A nanobody against a helical face of antibiotic biosynthesis monooxygenase

The site posed a problem of mixed chemistry. Its helices presented small alanines, which offer little to grip, among charged and polar side chains that are costly to bury without a partner. The target was an antibiotic biosynthesis monooxygenase from an unclassified Aureimonas, possibly one domain of it. All structures and outcomes here were model predictions, and experiments might show different effects on binding.

Target sequence: MSDKVFVFAQVIPHEGKADALREALQALVAHTRTEAGFIQYDLHESTEKPDHFAFYEVWADQAALDAHAGSNFMKAHSTRTAEWVQSVSIKTYCKI

Starting nanobody: EVQLVESGGGLVQAGGSLRLSCVASGITFFNDFHAWYRQPPGNERDWVATILRRYTAYADSVKGRFTVSRDNAKNTLYLQMNSLEPEDTATYYCWDGDGGIWGQGTLVTVSS

Predicted complex (target, then binder):
Amino acid sequence: MSDKVFVFAQVIPHEGKADALREALQALVAHTRTEAGFIQYDLHESTEKPDHFAFYEVWADQAALDAHAGSNFMKAHSTRTAEWVQSVSIKTYCKI
Amino acid sequence: EVQLVESGGGLVQAGGSLRLSCVASGITFFNDFHAWYRQPPGNERDWVATILRRYTAYADSVKGRFTVSRDNAKNTLYLQMNSLEPEDTATYYCWDGDGGIWGQGTLVTVSS
């Protein structure tokens, strides 16, 4: 009954913050792979715009994505990185 | 074969301190990413602290009380736990993010 949830996200750092953000995002990837309902969580760096980051994510269901988004790790991550991030775009999809 | 062995757990009264150690054995690999997780009795494993090169982060419930550190020369990860509360009672696991490897855990019991 549960449908997978697919997420495409972009994270763009402020100038001079890309290295710090990259380390934080790598830690987020590693943590996320320990979470229930995780299927895929891949971090990419744009080949066209240096230091622009993108995520591709697949979750077993909406409850898994919601738990990830509300996790203690995500809260600490968001607080820690808030000053480093210029913009974030998060889009969720279902497969057709 | 990479193995992680935690030690330093035990029974401690509220307000006390413990230092947990996690020794990586069977290898001499450079470990950039490590974390501590804990599993309270009857609950799921939850994140405590992370260290990756210069990056450190802590769960809100332990921030200011716990400090993660690493001694690369000894292949050892530490968790200094101060001002312990009964809610900190759990089995503590170290985790190597590079290999996705868990230790077997060390029990910390905090009595009131």

Numbering is sequential along each chain and follows no antibody scheme. At the start, the binder's CDR2 loop lay against target Glu23, Ala24, Gln26, Ala27 and Arg80, with CDR1 over target Ala27 and Ala30. Binder Tyr37, Trp47, Trp95 and Trp102 covered the neighbouring surface. Each mutant was made from the working design, the best so far, and compared with it.

1. Changing alanine 57 to phenylalanine in CDR2 made the nanobody far less likely to bind, by the model. Ala57 had made no lasting contact with the target, yet the mutant could not be placed reliably. Lost contacts did not explain this, though the ring may have crowded the loop.

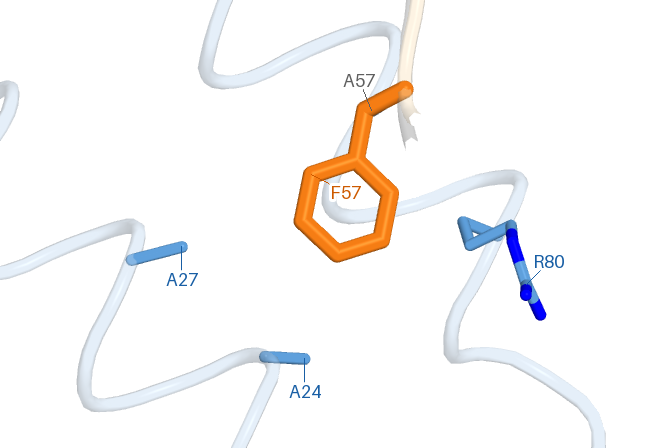
Alanine 57 to phenylalanine, overlaid on the earlier pose near target Ala24, Ala27 and Arg80, with the old side chain gray, the new one orange and target residues blue. These views use one predicted model apiece and draw its polar contacts as dashes; the text goes by what most predictions agree on, which may be fewer bonds.

2. With arginine 53 changed to tyrosine, the mutant ranked far lower. This CDR2 arginine had formed a salt bridge with target Glu23, and without it the binding mode became uncertain. A neutral ring was probably a poor partner for that carboxylate.

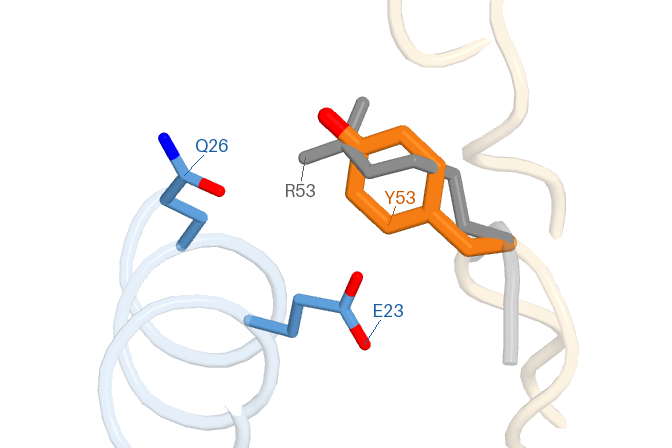
Arginine 53 to tyrosine, overlaid on the earlier pose beside target Glu23 and Gln26.

3. Tyrosine 55 to valine, also in CDR2, came out far behind in the prediction. The tyrosine had lain against target Ala24, Ala27 and Arg80, whereas the valine mutant had no convincing placement. Small alanines leave room for a broad ring, and valine was presumably too short to fill it.

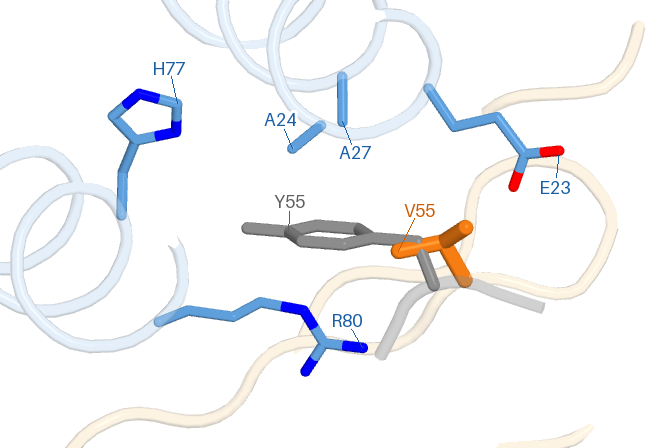
Tyrosine 55 to valine, with target Glu23, Ala24, Ala27, His77 and Arg80.

4. Changing tyrosine 55 to serine was expected to reduce affinity sharply. Serine retained a hydroxyl but offered almost nothing to cover target Ala24, Ala27 and Arg80, and the model could not settle on a complex. A hydroxyl alone seemed no substitute for the ring.

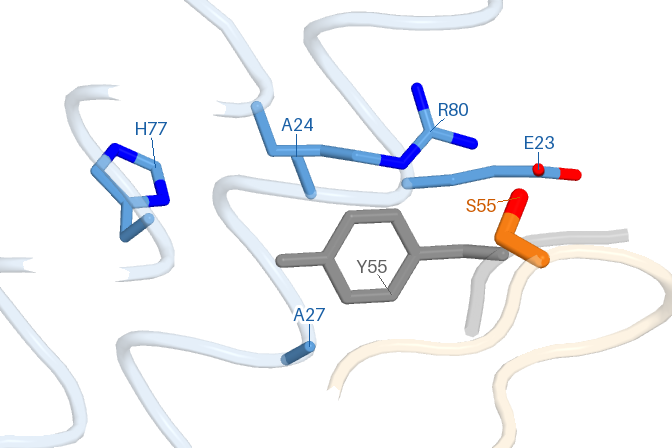
Tyrosine 55 to serine, overlaid on the earlier pose near target Ala24, Ala27 and Arg80.

5. Tyrosine 55 to glutamine, together with threonine 56 to tryptophan, ranked far lower. Tyr55 had supplied the ring, and the backbone of Thr56 had hydrogen-bonded to target Arg80. The mutant's docking was unreliable, and the two changes could not be judged separately.

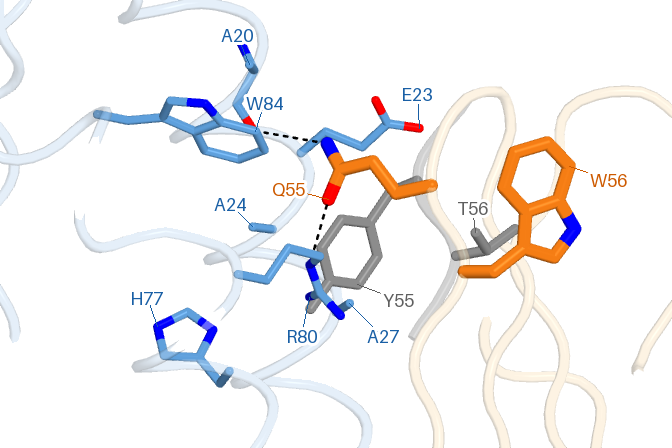
Tyrosine 55 to glutamine and threonine 56 to tryptophan, with target Ala24, Ala27, Arg80 and Trp84.

6. Pairing arginine 53 to tyrosine with tyrosine 58 to isoleucine left the nanobody much less likely to bind, by the model. Arg53 had bridged to target Glu23, while Tyr58 in CDR2 had only grazed target Ala76. The orientation again became doubtful, as with the Arg53 change alone, so little could be learned about position 58.

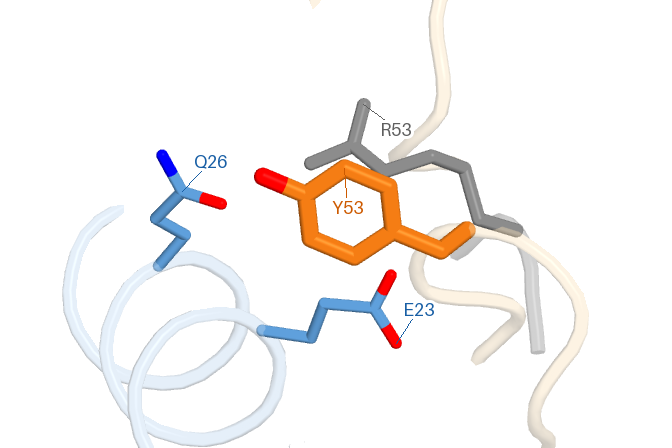
Arginine 53 to tyrosine, overlaid on the earlier pose near target Glu23 and Gln26.

7. Glycine 100 to arginine, in CDR3, came out ahead in the prediction and became the working design. The glycine had no consistent contact, whereas the arginine brushed target Arg33 and Phe38. Binder Trp95 meanwhile lost its contact with target Ala30. Such light touches, one beside another positive charge, did not clearly explain the gain.

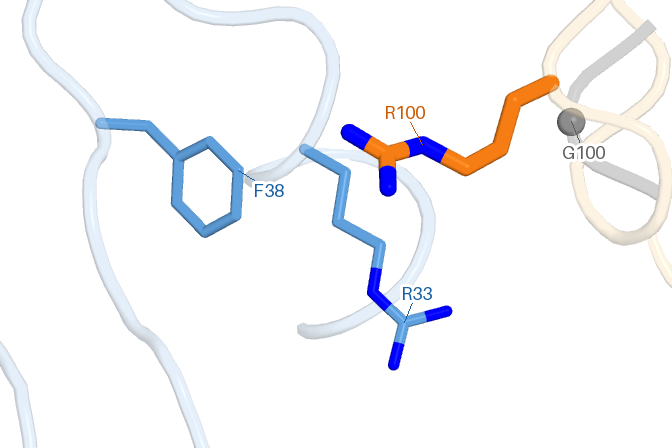
Glycine 100 to arginine, with target Arg33 and Phe38.

8. Alanine 57 to phenylalanine, now in the Arg100 background, ranked far lower. Here the alanine lightly touched target Arg80, and the phenylalanine mutant again lacked a trustworthy placement. The same result in both backgrounds suggested little room for a ring.

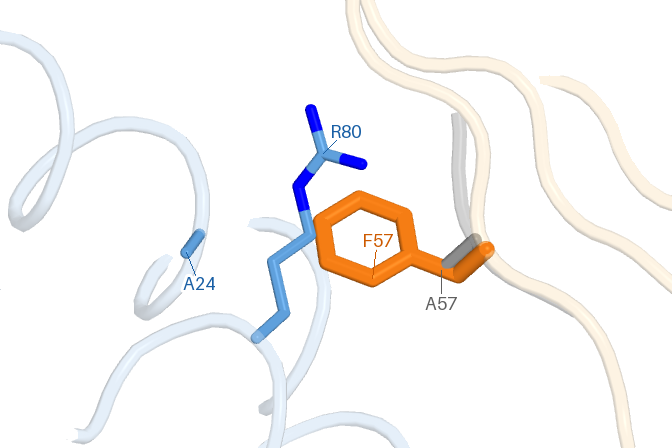
Alanine 57 to phenylalanine, with target Ala24 and Arg80.

9. Changing tyrosine 55 to alanine was expected to reduce affinity greatly. The ring now rested against target Glu23 as well as Ala24, Ala27 and Arg80. Trimming it to a methyl left the complex poorly defined, consistent with its acting as an anchor.

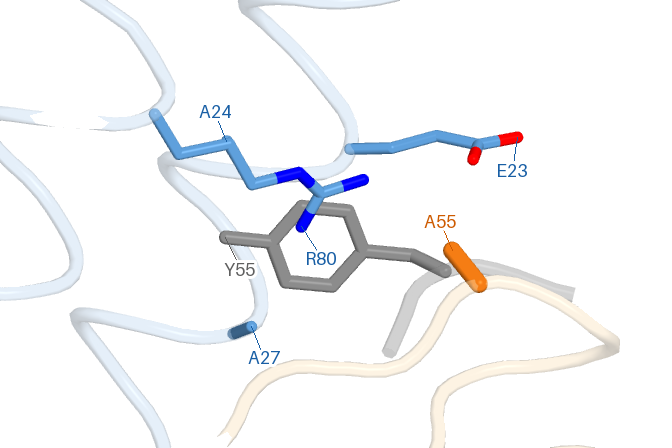
Tyrosine 55 to alanine, with target Glu23, Ala24, Ala27 and Arg80.

10. Threonine 50 to tryptophan with tyrosine 55 to isoleucine came out far behind in the prediction. Thr50 in CDR2 had skimmed target Ala27 and Phe73, while Tyr55 had covered its usual patch. No dependable arrangement emerged. Crowding by tryptophan, loss of the tyrosine ring, or both could have been responsible.

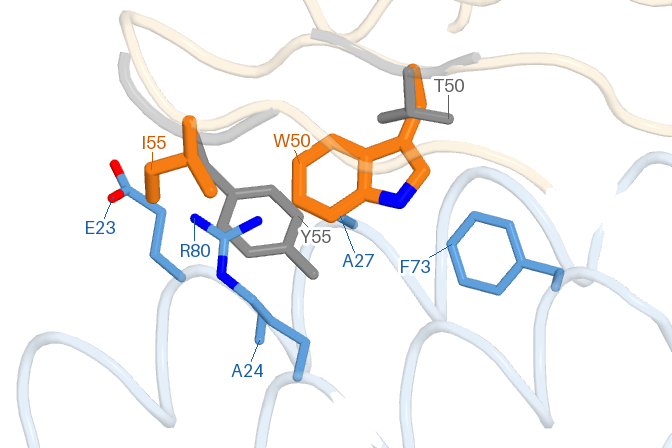
Threonine 50 to tryptophan and tyrosine 55 to isoleucine, overlaid on the earlier pose near target Ala24, Ala27, Phe73 and Arg80.

11. The mutant combining tyrosine 55 to alanine and tyrosine 58 to phenylalanine ranked far lower. Tyr58 had only a marginal contact with target Ala76, and removing its hydroxyl did not rescue the uncertain docking already seen with Ala55 alone.

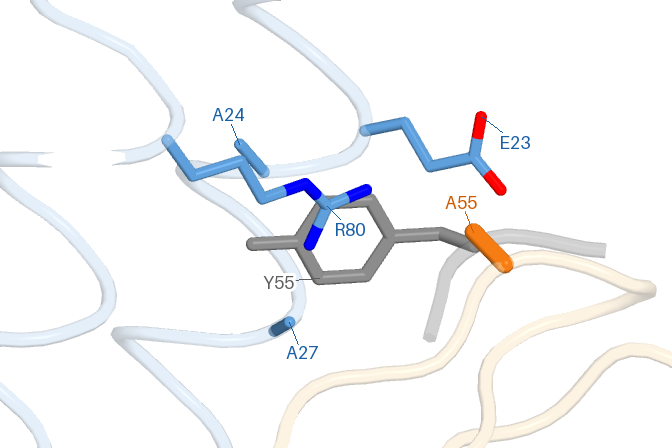
Tyrosine 55 to alanine, shown against target Glu23, Ala24, Ala27 and Arg80.

12. Phenylalanine 33 to tyrosine, in CDR1, made the nanobody more likely to bind, by the model, and joined Arg100 in the working design. The ring stayed against target Ala27 and Ala30 and now also reached target His31. The added hydroxyl may have extended the fit toward this polar neighbour, although no hydrogen bond appeared.

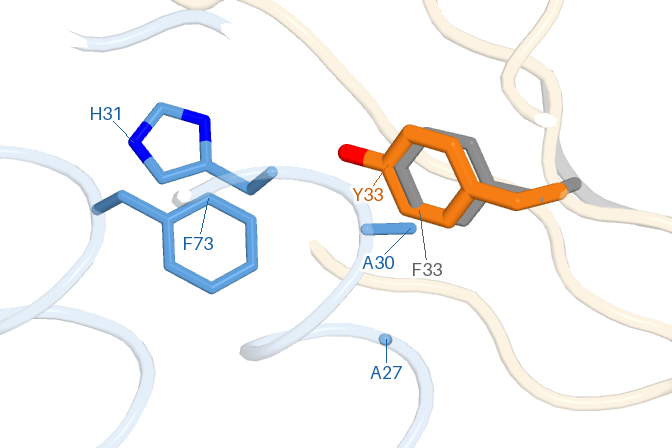
Phenylalanine 33 to tyrosine, with target Ala27, Ala30, His31 and Phe73.

13. Histidine 34 to leucine in CDR1 and leucine 52 to glycine in CDR2 were together expected to enhance affinity, and both were carried forward. Neither residue at binder position 34 engaged the target, and Gly52 gave up the leucine's contacts with target Gln26 and Ala27. Binder Tyr33 left target Ala30 and His31, settled against Gln26, and hydrogen-bonded to it and to the backbone of Glu23. Binder Asp46 lost its hydrogen bond to target Asn72. Removing Leu52 may have opened space for the tyrosine, but neither change was tested alone.

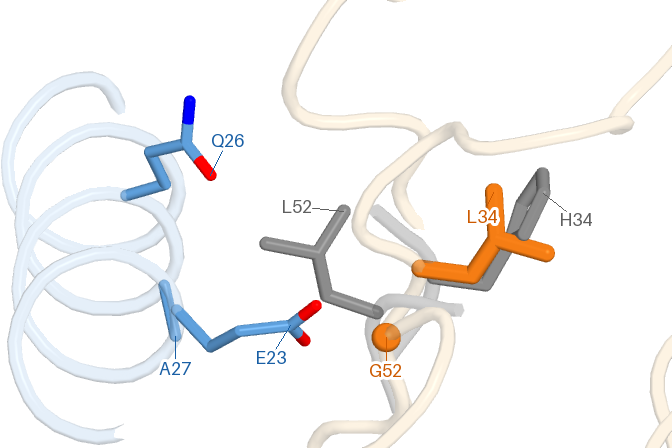
Histidine 34 to leucine and leucine 52 to glycine, with target Glu23, Gln26 and Ala27.

14. Arginine 54 to asparagine, in CDR2, ranked about level, and the working design kept its arginine. Arg54 had formed a salt bridge with target Glu23, whereas Asn54 hydrogen-bonded to that residue through its own backbone. A neutral polar contact seemed sufficient at this position.

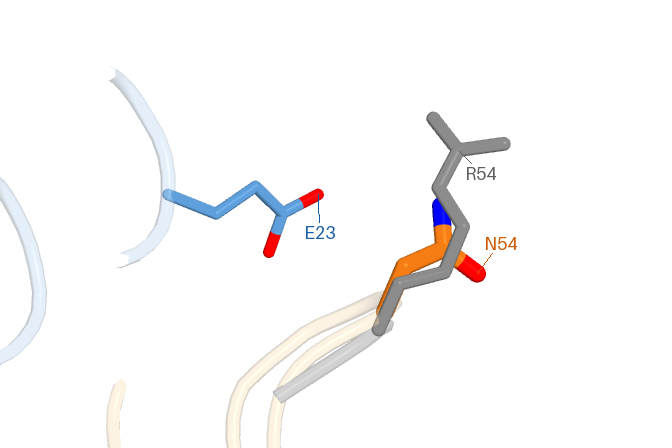
Arginine 54 to asparagine, with target Glu23.

15. Changing arginine 100 to tyrosine came out behind in the prediction. The arginine had lain against target Arg33 despite their shared charge. Tyrosine hydrogen-bonded to Arg33 and leaned on both it and target Phe38. Binder Asp98 gained a salt bridge to Arg33, while binder Arg54 lost its bridge to target Glu23. These mostly favorable contacts did not explain the decline, particularly since the Arg54 bridge had seemed replaceable.

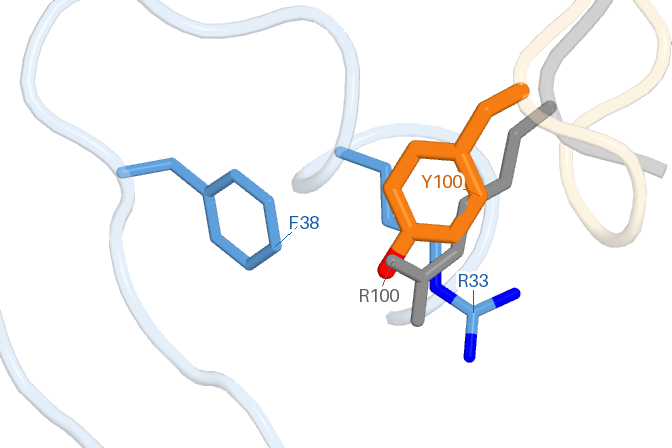
Arginine 100 to tyrosine, with target Arg33 and Phe38.

16. Glycine 97 to alanine, in CDR3, ranked lower. Its backbone hydrogen bond to target Arg33 survived, and both the new methyl and binder Tyr33 gained contact with target Ala30. The extra contact brought no benefit, perhaps because the loop needed a backbone shape that glycine adopts more easily.

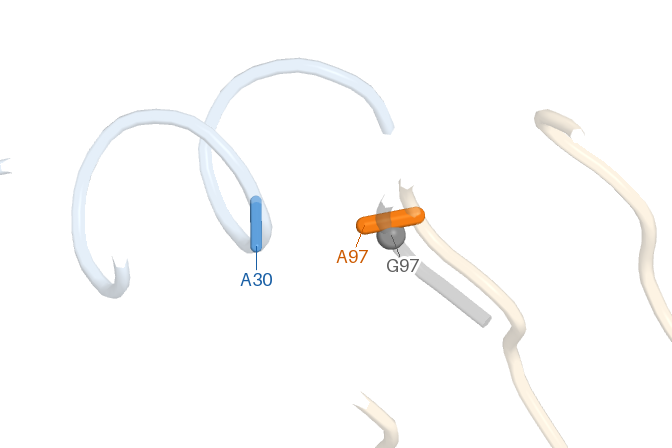
Glycine 97 to alanine, with target Ala30.

The best design was mutant 13, carrying Tyr33, Leu34, Gly52 and Arg100. It ranked far higher than the starting nanobody, and its interface was predicted with confidence.

Final sequence: EVQLVESGGGLVQAGGSLRLSCVASGITFFNDYLAWYRQPPGNERDWVATIGRRYTAYADSVKGRFTVSRDNAKNTLYLQMNSLEPEDTATYYCWDGDGRIWGQGTLVTVSS

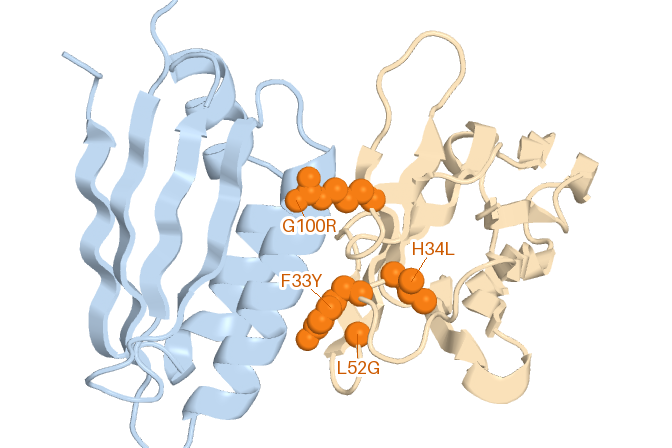
The final complex, with the target pale blue, the binder pale orange and side chains that differ from the start as orange spheres.

For this target, the predictions favored tyrosines over the small alanines, with binder Tyr55 covering target Ala24, Ala27 and Arg80, and binder Tyr33 covering Ala27 while hydrogen-bonding to Glu23 and Gln26. They favored glycine at 52 with leucine at 34, as a pair, and arginine at 100 over glycine or tyrosine. Position 54 could meet target Glu23 with arginine or asparagine.

The binder's backbone at Thr56 and Gly97 held target Arg80 and Arg33 respectively. Further aromatics, never varied, completed the modelled interface: binder Tyr37 at target His31 and Thr34, Trp47 at Phe73 and Ala76, Trp95 at Ala30, Arg33 and Thr34, and Trp102 at Thr34.

The predictions disfavored smaller, nonaromatic side chains at binder position 55, phenylalanine at 57 and alanine at 97. They also disfavored tyrosine at 53, although that was tested only in the starting design, where Arg53 still paired with target Glu23.